# Designing a Helical Minibinder for ZapA

ZapA is a bacterial cell division protein, taken here from Bacillales. The binding site is a largely hydrophobic surface formed by helices and neighboring strands, with polar and charged side chains along its edges.

Target sequence: MKSSLCSVAGNGGAVVSEEKNRLTVSIYGKNYTIVGDESPEYMRTLAGYVDEVMHRVGQGNTRLDTSKLAILTALNIANDYFRLRQKYEELENKLKNGKNRS

The starting binder has 83 residues and three helices: SSSSSSLDKIDRMFVTLITILITIAIDNFNDNGGEDDEEIKRELIRMIRKMIEEVKKSDSISPEAKREAVRTLEELLEALESS

Structure prediction before any mutation:
């Protein structure tokens, strides 16, 4: 199996779409095949973002090997996700409560 | 909150980004994995478990997309735990 980089595939999963889009991208000096339901343009954009963040994190951590760099980058992105989700939920709750209290 | 909500797109985007990065990490373990940084791996596992919880709690993501995201994150978790 090639790099086994699956998209967020899924559920029932690989069967859902034999026509899944397939894109080969370069990330941090290596090629990966990304497979997913999203448009090739969107998948290329996400791969470019990963490459960009890995380079940015790598500039500050020149001794990290690629595996540790990918992990550190993933932790940074996950932290951003948790913060964004929390803010979104707080805003939704305020809007719900505001409507109820008028 | 009408068309597949902004939160649904955000959740799917981040799961995709994390999937790419974890796949890169695992693909490169054997080249440099001899360092065996168990603390970093444990933190990543904890973070992925937390992402799974957040996706499950989401009210703005379709049940099907939620299942797909959770399954993907669980597969990544299993790969990390067995590495």

All structures and outcomes below come from a computational model, so they are plausible predictions that await experimental testing. Each variant is built from and compared with the working design, the best so far, and its swaps carry forward only if it ranks higher. Swaps always name binder residues.

## The interface along helices 1 and 2

The first variant is A25V/E35D. Binder A25 touches target I71 and makes a backbone hydrogen bond with S67, while binder E35 has no lasting contact. The ranking hardly moves. V25 rests against target A70 and I71, perhaps offsetting the loss of that bond.

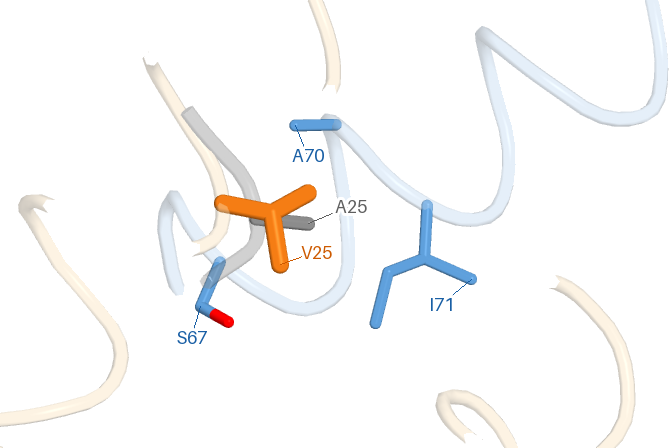
A25V beside target S67, A70 and I71, with the old side chain gray, the new one orange and target residues blue. Here and below, any dashes link polar atoms that lie close in one sampled model; the text follows the consensus of the predictions, so the two can differ.

F14L/I20R alters helix 1, where F14 meets target I77 and Y81, and I20 meets target I34 and V50. This variant ranks far lower. The model cannot place it reliably, plausibly because the swaps remove an aromatic ring and bring charge to a nonpolar patch.

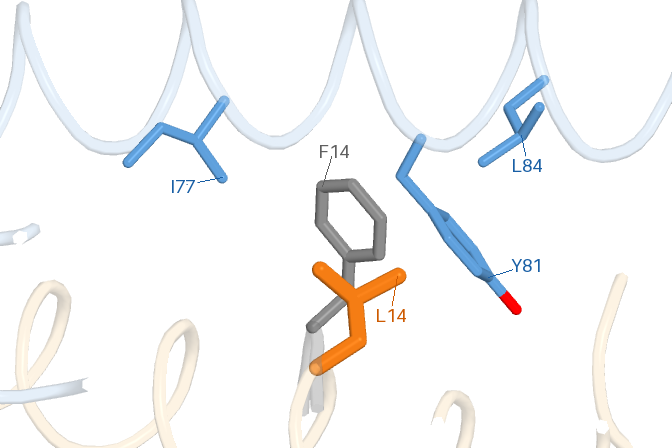
F14L overlaid on the earlier pose, with target I77, Y81 and L84.

In M47F/R67H, the original methionine lies against target L75, A78 and F82, and the arginine has no steady partner. Predicted binding is essentially unchanged. F47 covers target A74, L75 and A78, apparently trading one hydrophobic fit for a comparable one.

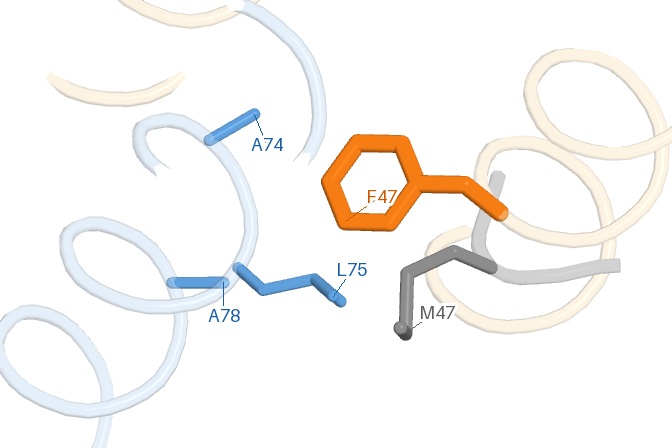
M47F near target A74, L75 and A78, with the old binder overlaid on the new pose.

Next comes I24V/D27Y. Binder I24 occupies a pocket of target I27, Y32, M54 and A70, while binder D27 grazes target K30 and Y32. The variant ranks about level with the working design. Although the pose shifts, V24 keeps those pocket contacts and Y27 leans on target Y32, suggesting that the pocket tolerates a smaller branched residue.

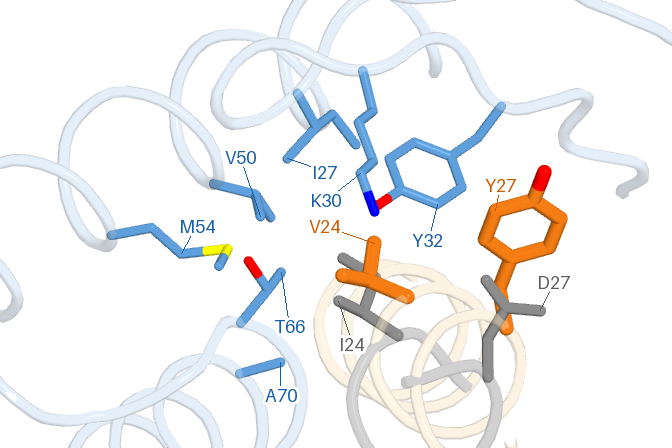
I24V/D27Y among target residues including I27, K30, Y32, M54 and A70.

I24E/E68D changes the same pocket residue along with binder E68, which has no regular target contact. The pair is predicted to diminish binding sharply. No dependable pose emerges, most likely because burying a carboxylate in this pocket is costly.

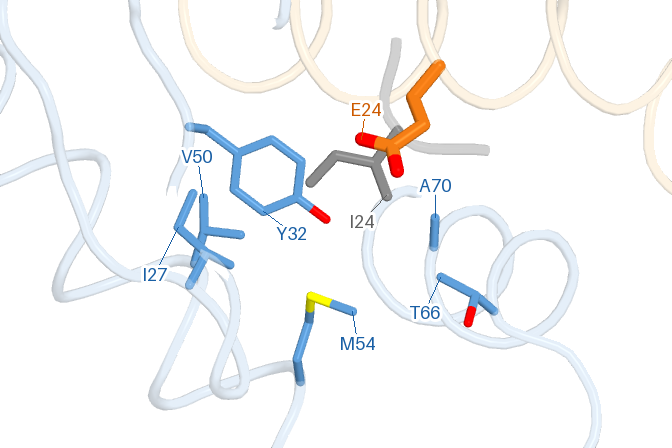
I24E with target I27, Y32, V50, M54, T66 and A70.

In V15T/K50R, the valine has no steady partner and the lysine lies against target F82. Predicted stability stays about the same. R50 also reaches F82, presumably because both side chains have long, partly nonpolar stems.

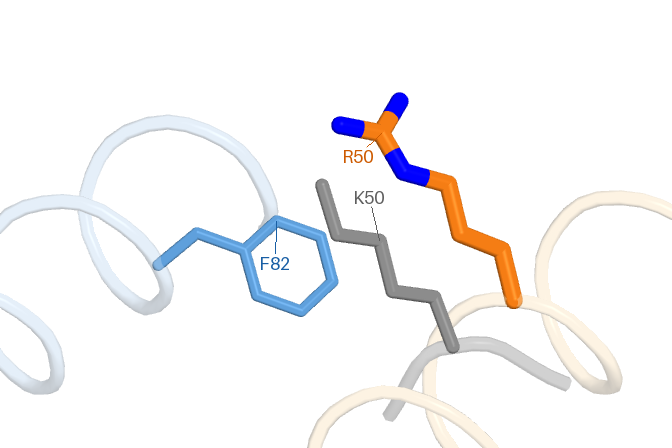
K50R beside target F82.

V15T/L21F repeats the valine swap and replaces binder L21, which sits among target V50, M54, A70, T73 and A74. It ranks lower. F21 keeps those neighbors and adds target I77, but binder A25 loses its hydrogen bond to target S67. The ring may be too bulky, though it is not tested alone.

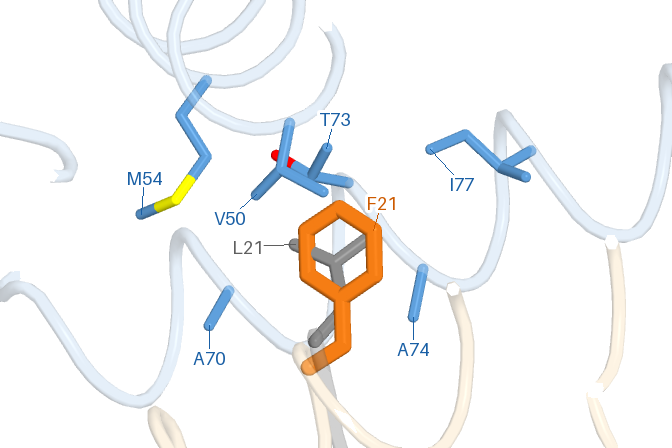
L21F among target V50, M54, A70, T73, A74 and I77.

L7W/I24M replaces the pocket isoleucine and binder L7, which touches target R85 and Y88. These swaps are predicted to destabilize the complex. W7 adds target Y81 and L84, yet M24 loses target A70, and binder I10 and L17 lose target L84 and I77, respectively. Either swap could be disturbing the fit of helix 1.

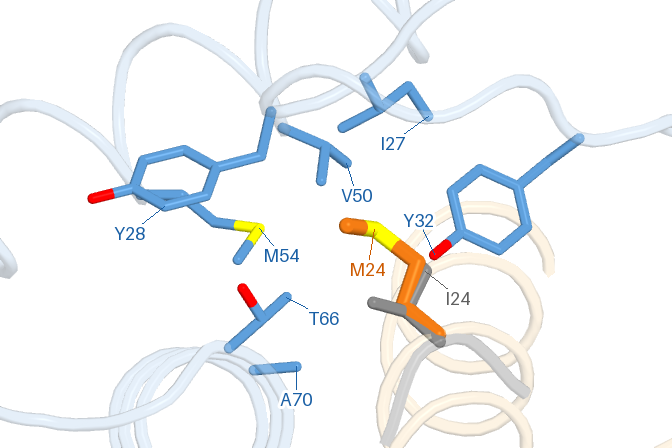
I24M near target residues including I27, Y32, M54 and A70.

## Helices 2 and 3 and their connecting loop

E35M/R71V replaces residues that make no sustained contact with ZapA. The ranking is much the same. M35 remains unengaged, and V71 touches target S3, a contact outside the main site that seems to add little.

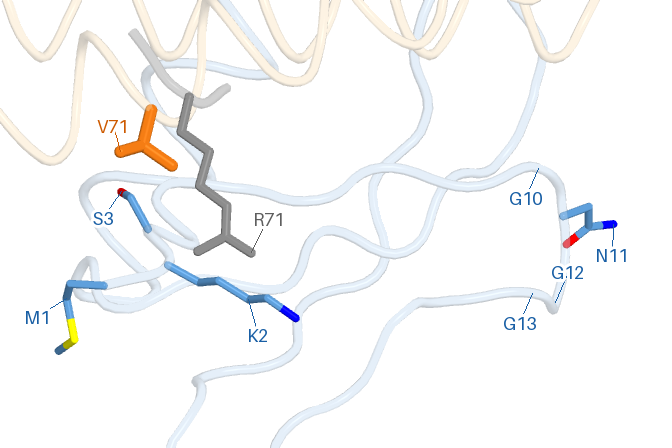
R71V near the target's N-terminal residues, including M1, K2 and S3.

L44F/M47R changes helix 2, where L44 touches target I71 and M47 spans target L75, A78 and F82. The pair is predicted to boost binding greatly, and this variant becomes the working design. In a shifted pose, F44 spreads across target K68, I71 and L75, while R47 keeps L75. Binder M51 gains target L75 and A78, although some contacts elsewhere lapse. Better seating against this target helix is a likely explanation, but neither swap can be credited alone.

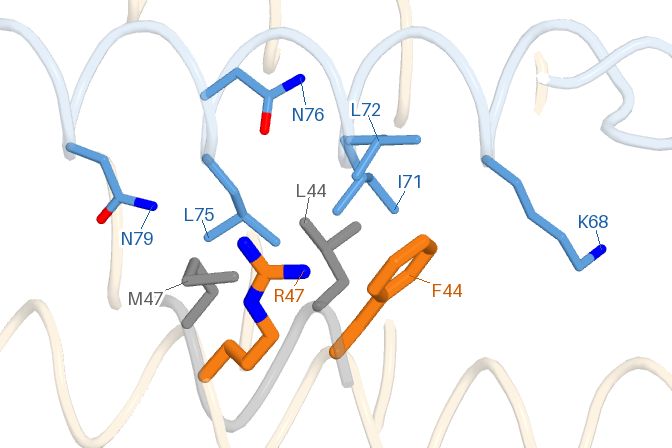
L44F/M47R near target K68, I71, L72, L75, N76 and N79, with the old binder overlaid on the new pose.

L76H/L80Q replaces helix 3 leucines that both touch target I71 in the new working design. The result ranks much lower. Neither new residue holds a target contact, and binder F44 loses target K68 and L75. The leucines probably both cover I71 and support neighboring helix 2.

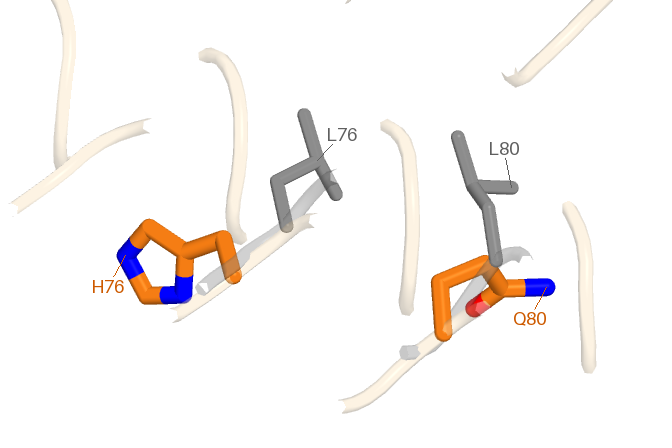
L76H/L80Q with the old binder overlaid on the new pose and no target residue near enough to draw.

In D37T/M51K, the aspartate forms a salt bridge with target K68, and the methionine contacts target L75, A78 and F82. The model predicts diminished binding. T37 loses the bridge, while K51 hydrogen-bonds to target N79 but leaves L75 and A78. The new bond apparently cannot repay these losses.

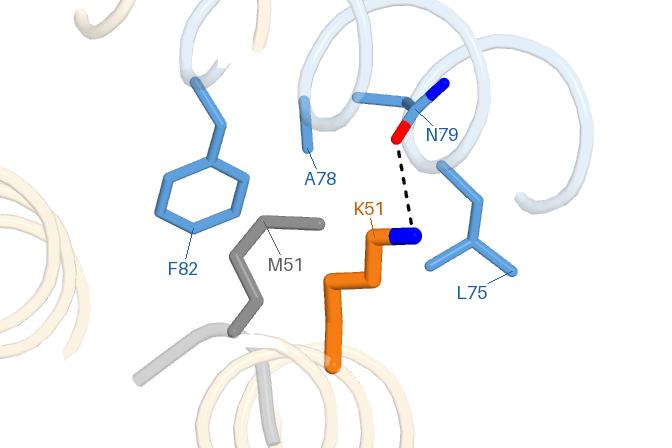
M51K with target L75, A78, N79 and F82.

I61V/S62D alters the binder loop, where I61 touches target Y81 and R85 and the serine has no steady partner. The complex is predicted to be strongly destabilized. Neither new residue engages ZapA, and binder D37 no longer packs against target K68. Valine may lack the necessary reach, or aspartate may reshape the loop.

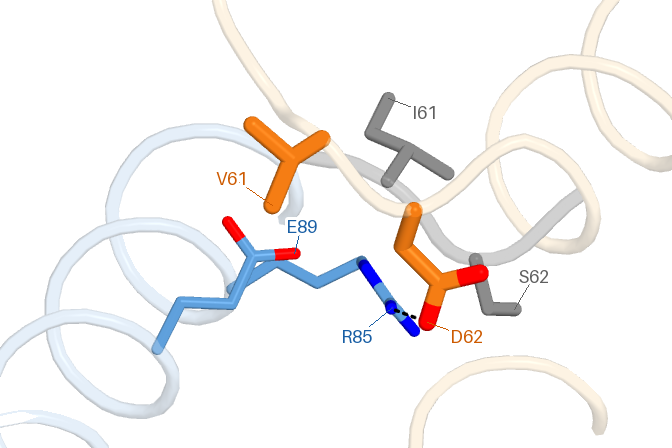
I61V/S62D near target R85 and E89, with the old binder overlaid on the new pose.

## The center and edges of the site

S2N/I18L changes a serine with no lasting contact and an isoleucine resting on target A74. This variant ranks higher, so both swaps join L44F/M47R in the working design. N2 finds no stable partner and L18 only brushes A74, so the contacts do not explain the gain.

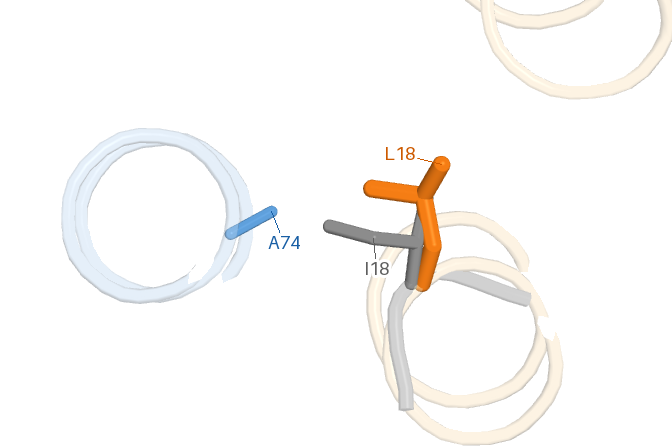
I18L beside target A74.

E54K/V55T involves target F82, which binder E54 grazes and binder V55 contacts more fully. Predicted binding holds about steady. K54 now lies against the ring while T55 only skims it, so the changes may cancel.

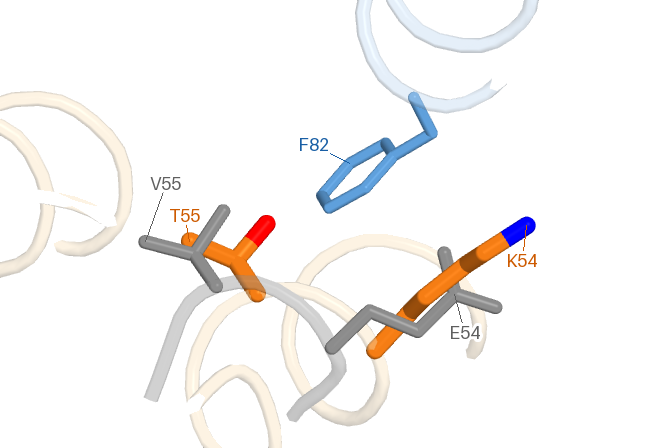
E54K/V55T beside target F82.

In N28M/E75W, the asparagine hydrogen-bonds to target K30 and Y32 and touches T66 and S67, while the glutamate has no regular contact. The variant ranks far lower. M28 keeps the packing without the hydrogen bonds, binder A25 loses its bond to target S67, and W75 touches target V8. Loss of the polar network is the likeliest cause, although W75 may contribute.

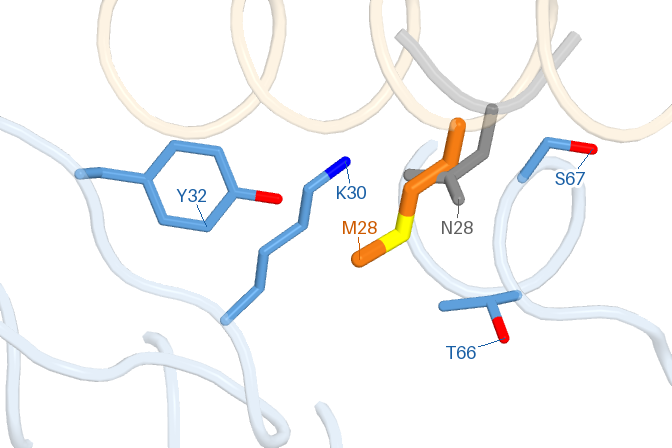
N28M with target K30, Y32, T66 and S67.

## The interface as a whole

The best design carries S2N/I18L/L44F/M47R and ranks far higher than the starting binder.

Final sequence: SNSSSSLDKIDRMFVTLLTILITIAIDNFNDNGGEDDEEIKREFIRRIRKMIEEVKKSDSISPEAKREAVRTLEELLEALESS

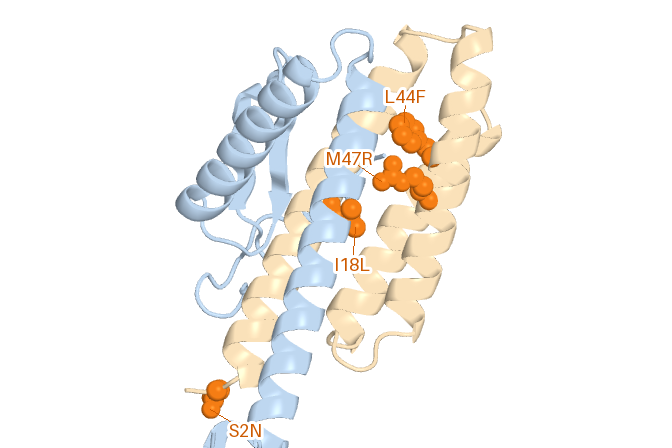
The final complex, with the target pale blue, the binder pale orange and side chains that differ from the start as orange spheres.

The predictions favor a hydrophobic stripe on binder helix 1, formed by F14, L17, I20, L21 and I24. Leucine suits position 21, and a compact branched residue suits 24. Around target I71 and L75, they favor binder F44 together with R47, supported by nonpolar M51, L76 and L80. Binder I61 extends the packing to target Y81 and R85.

At the edges, the favored design pairs binder N28 with target K30 and Y32, binder D37 with target K68, and binder D11 with target R85. Because the swaps come in pairs, rules for single positions remain inferences. With that caution, the predictions argue against charge at binder positions 20, 24 and 51, extra bulk at 21, polar residues at 76 and 80, a shorter side chain at 61, and the loss of hydrogen bonding at 28.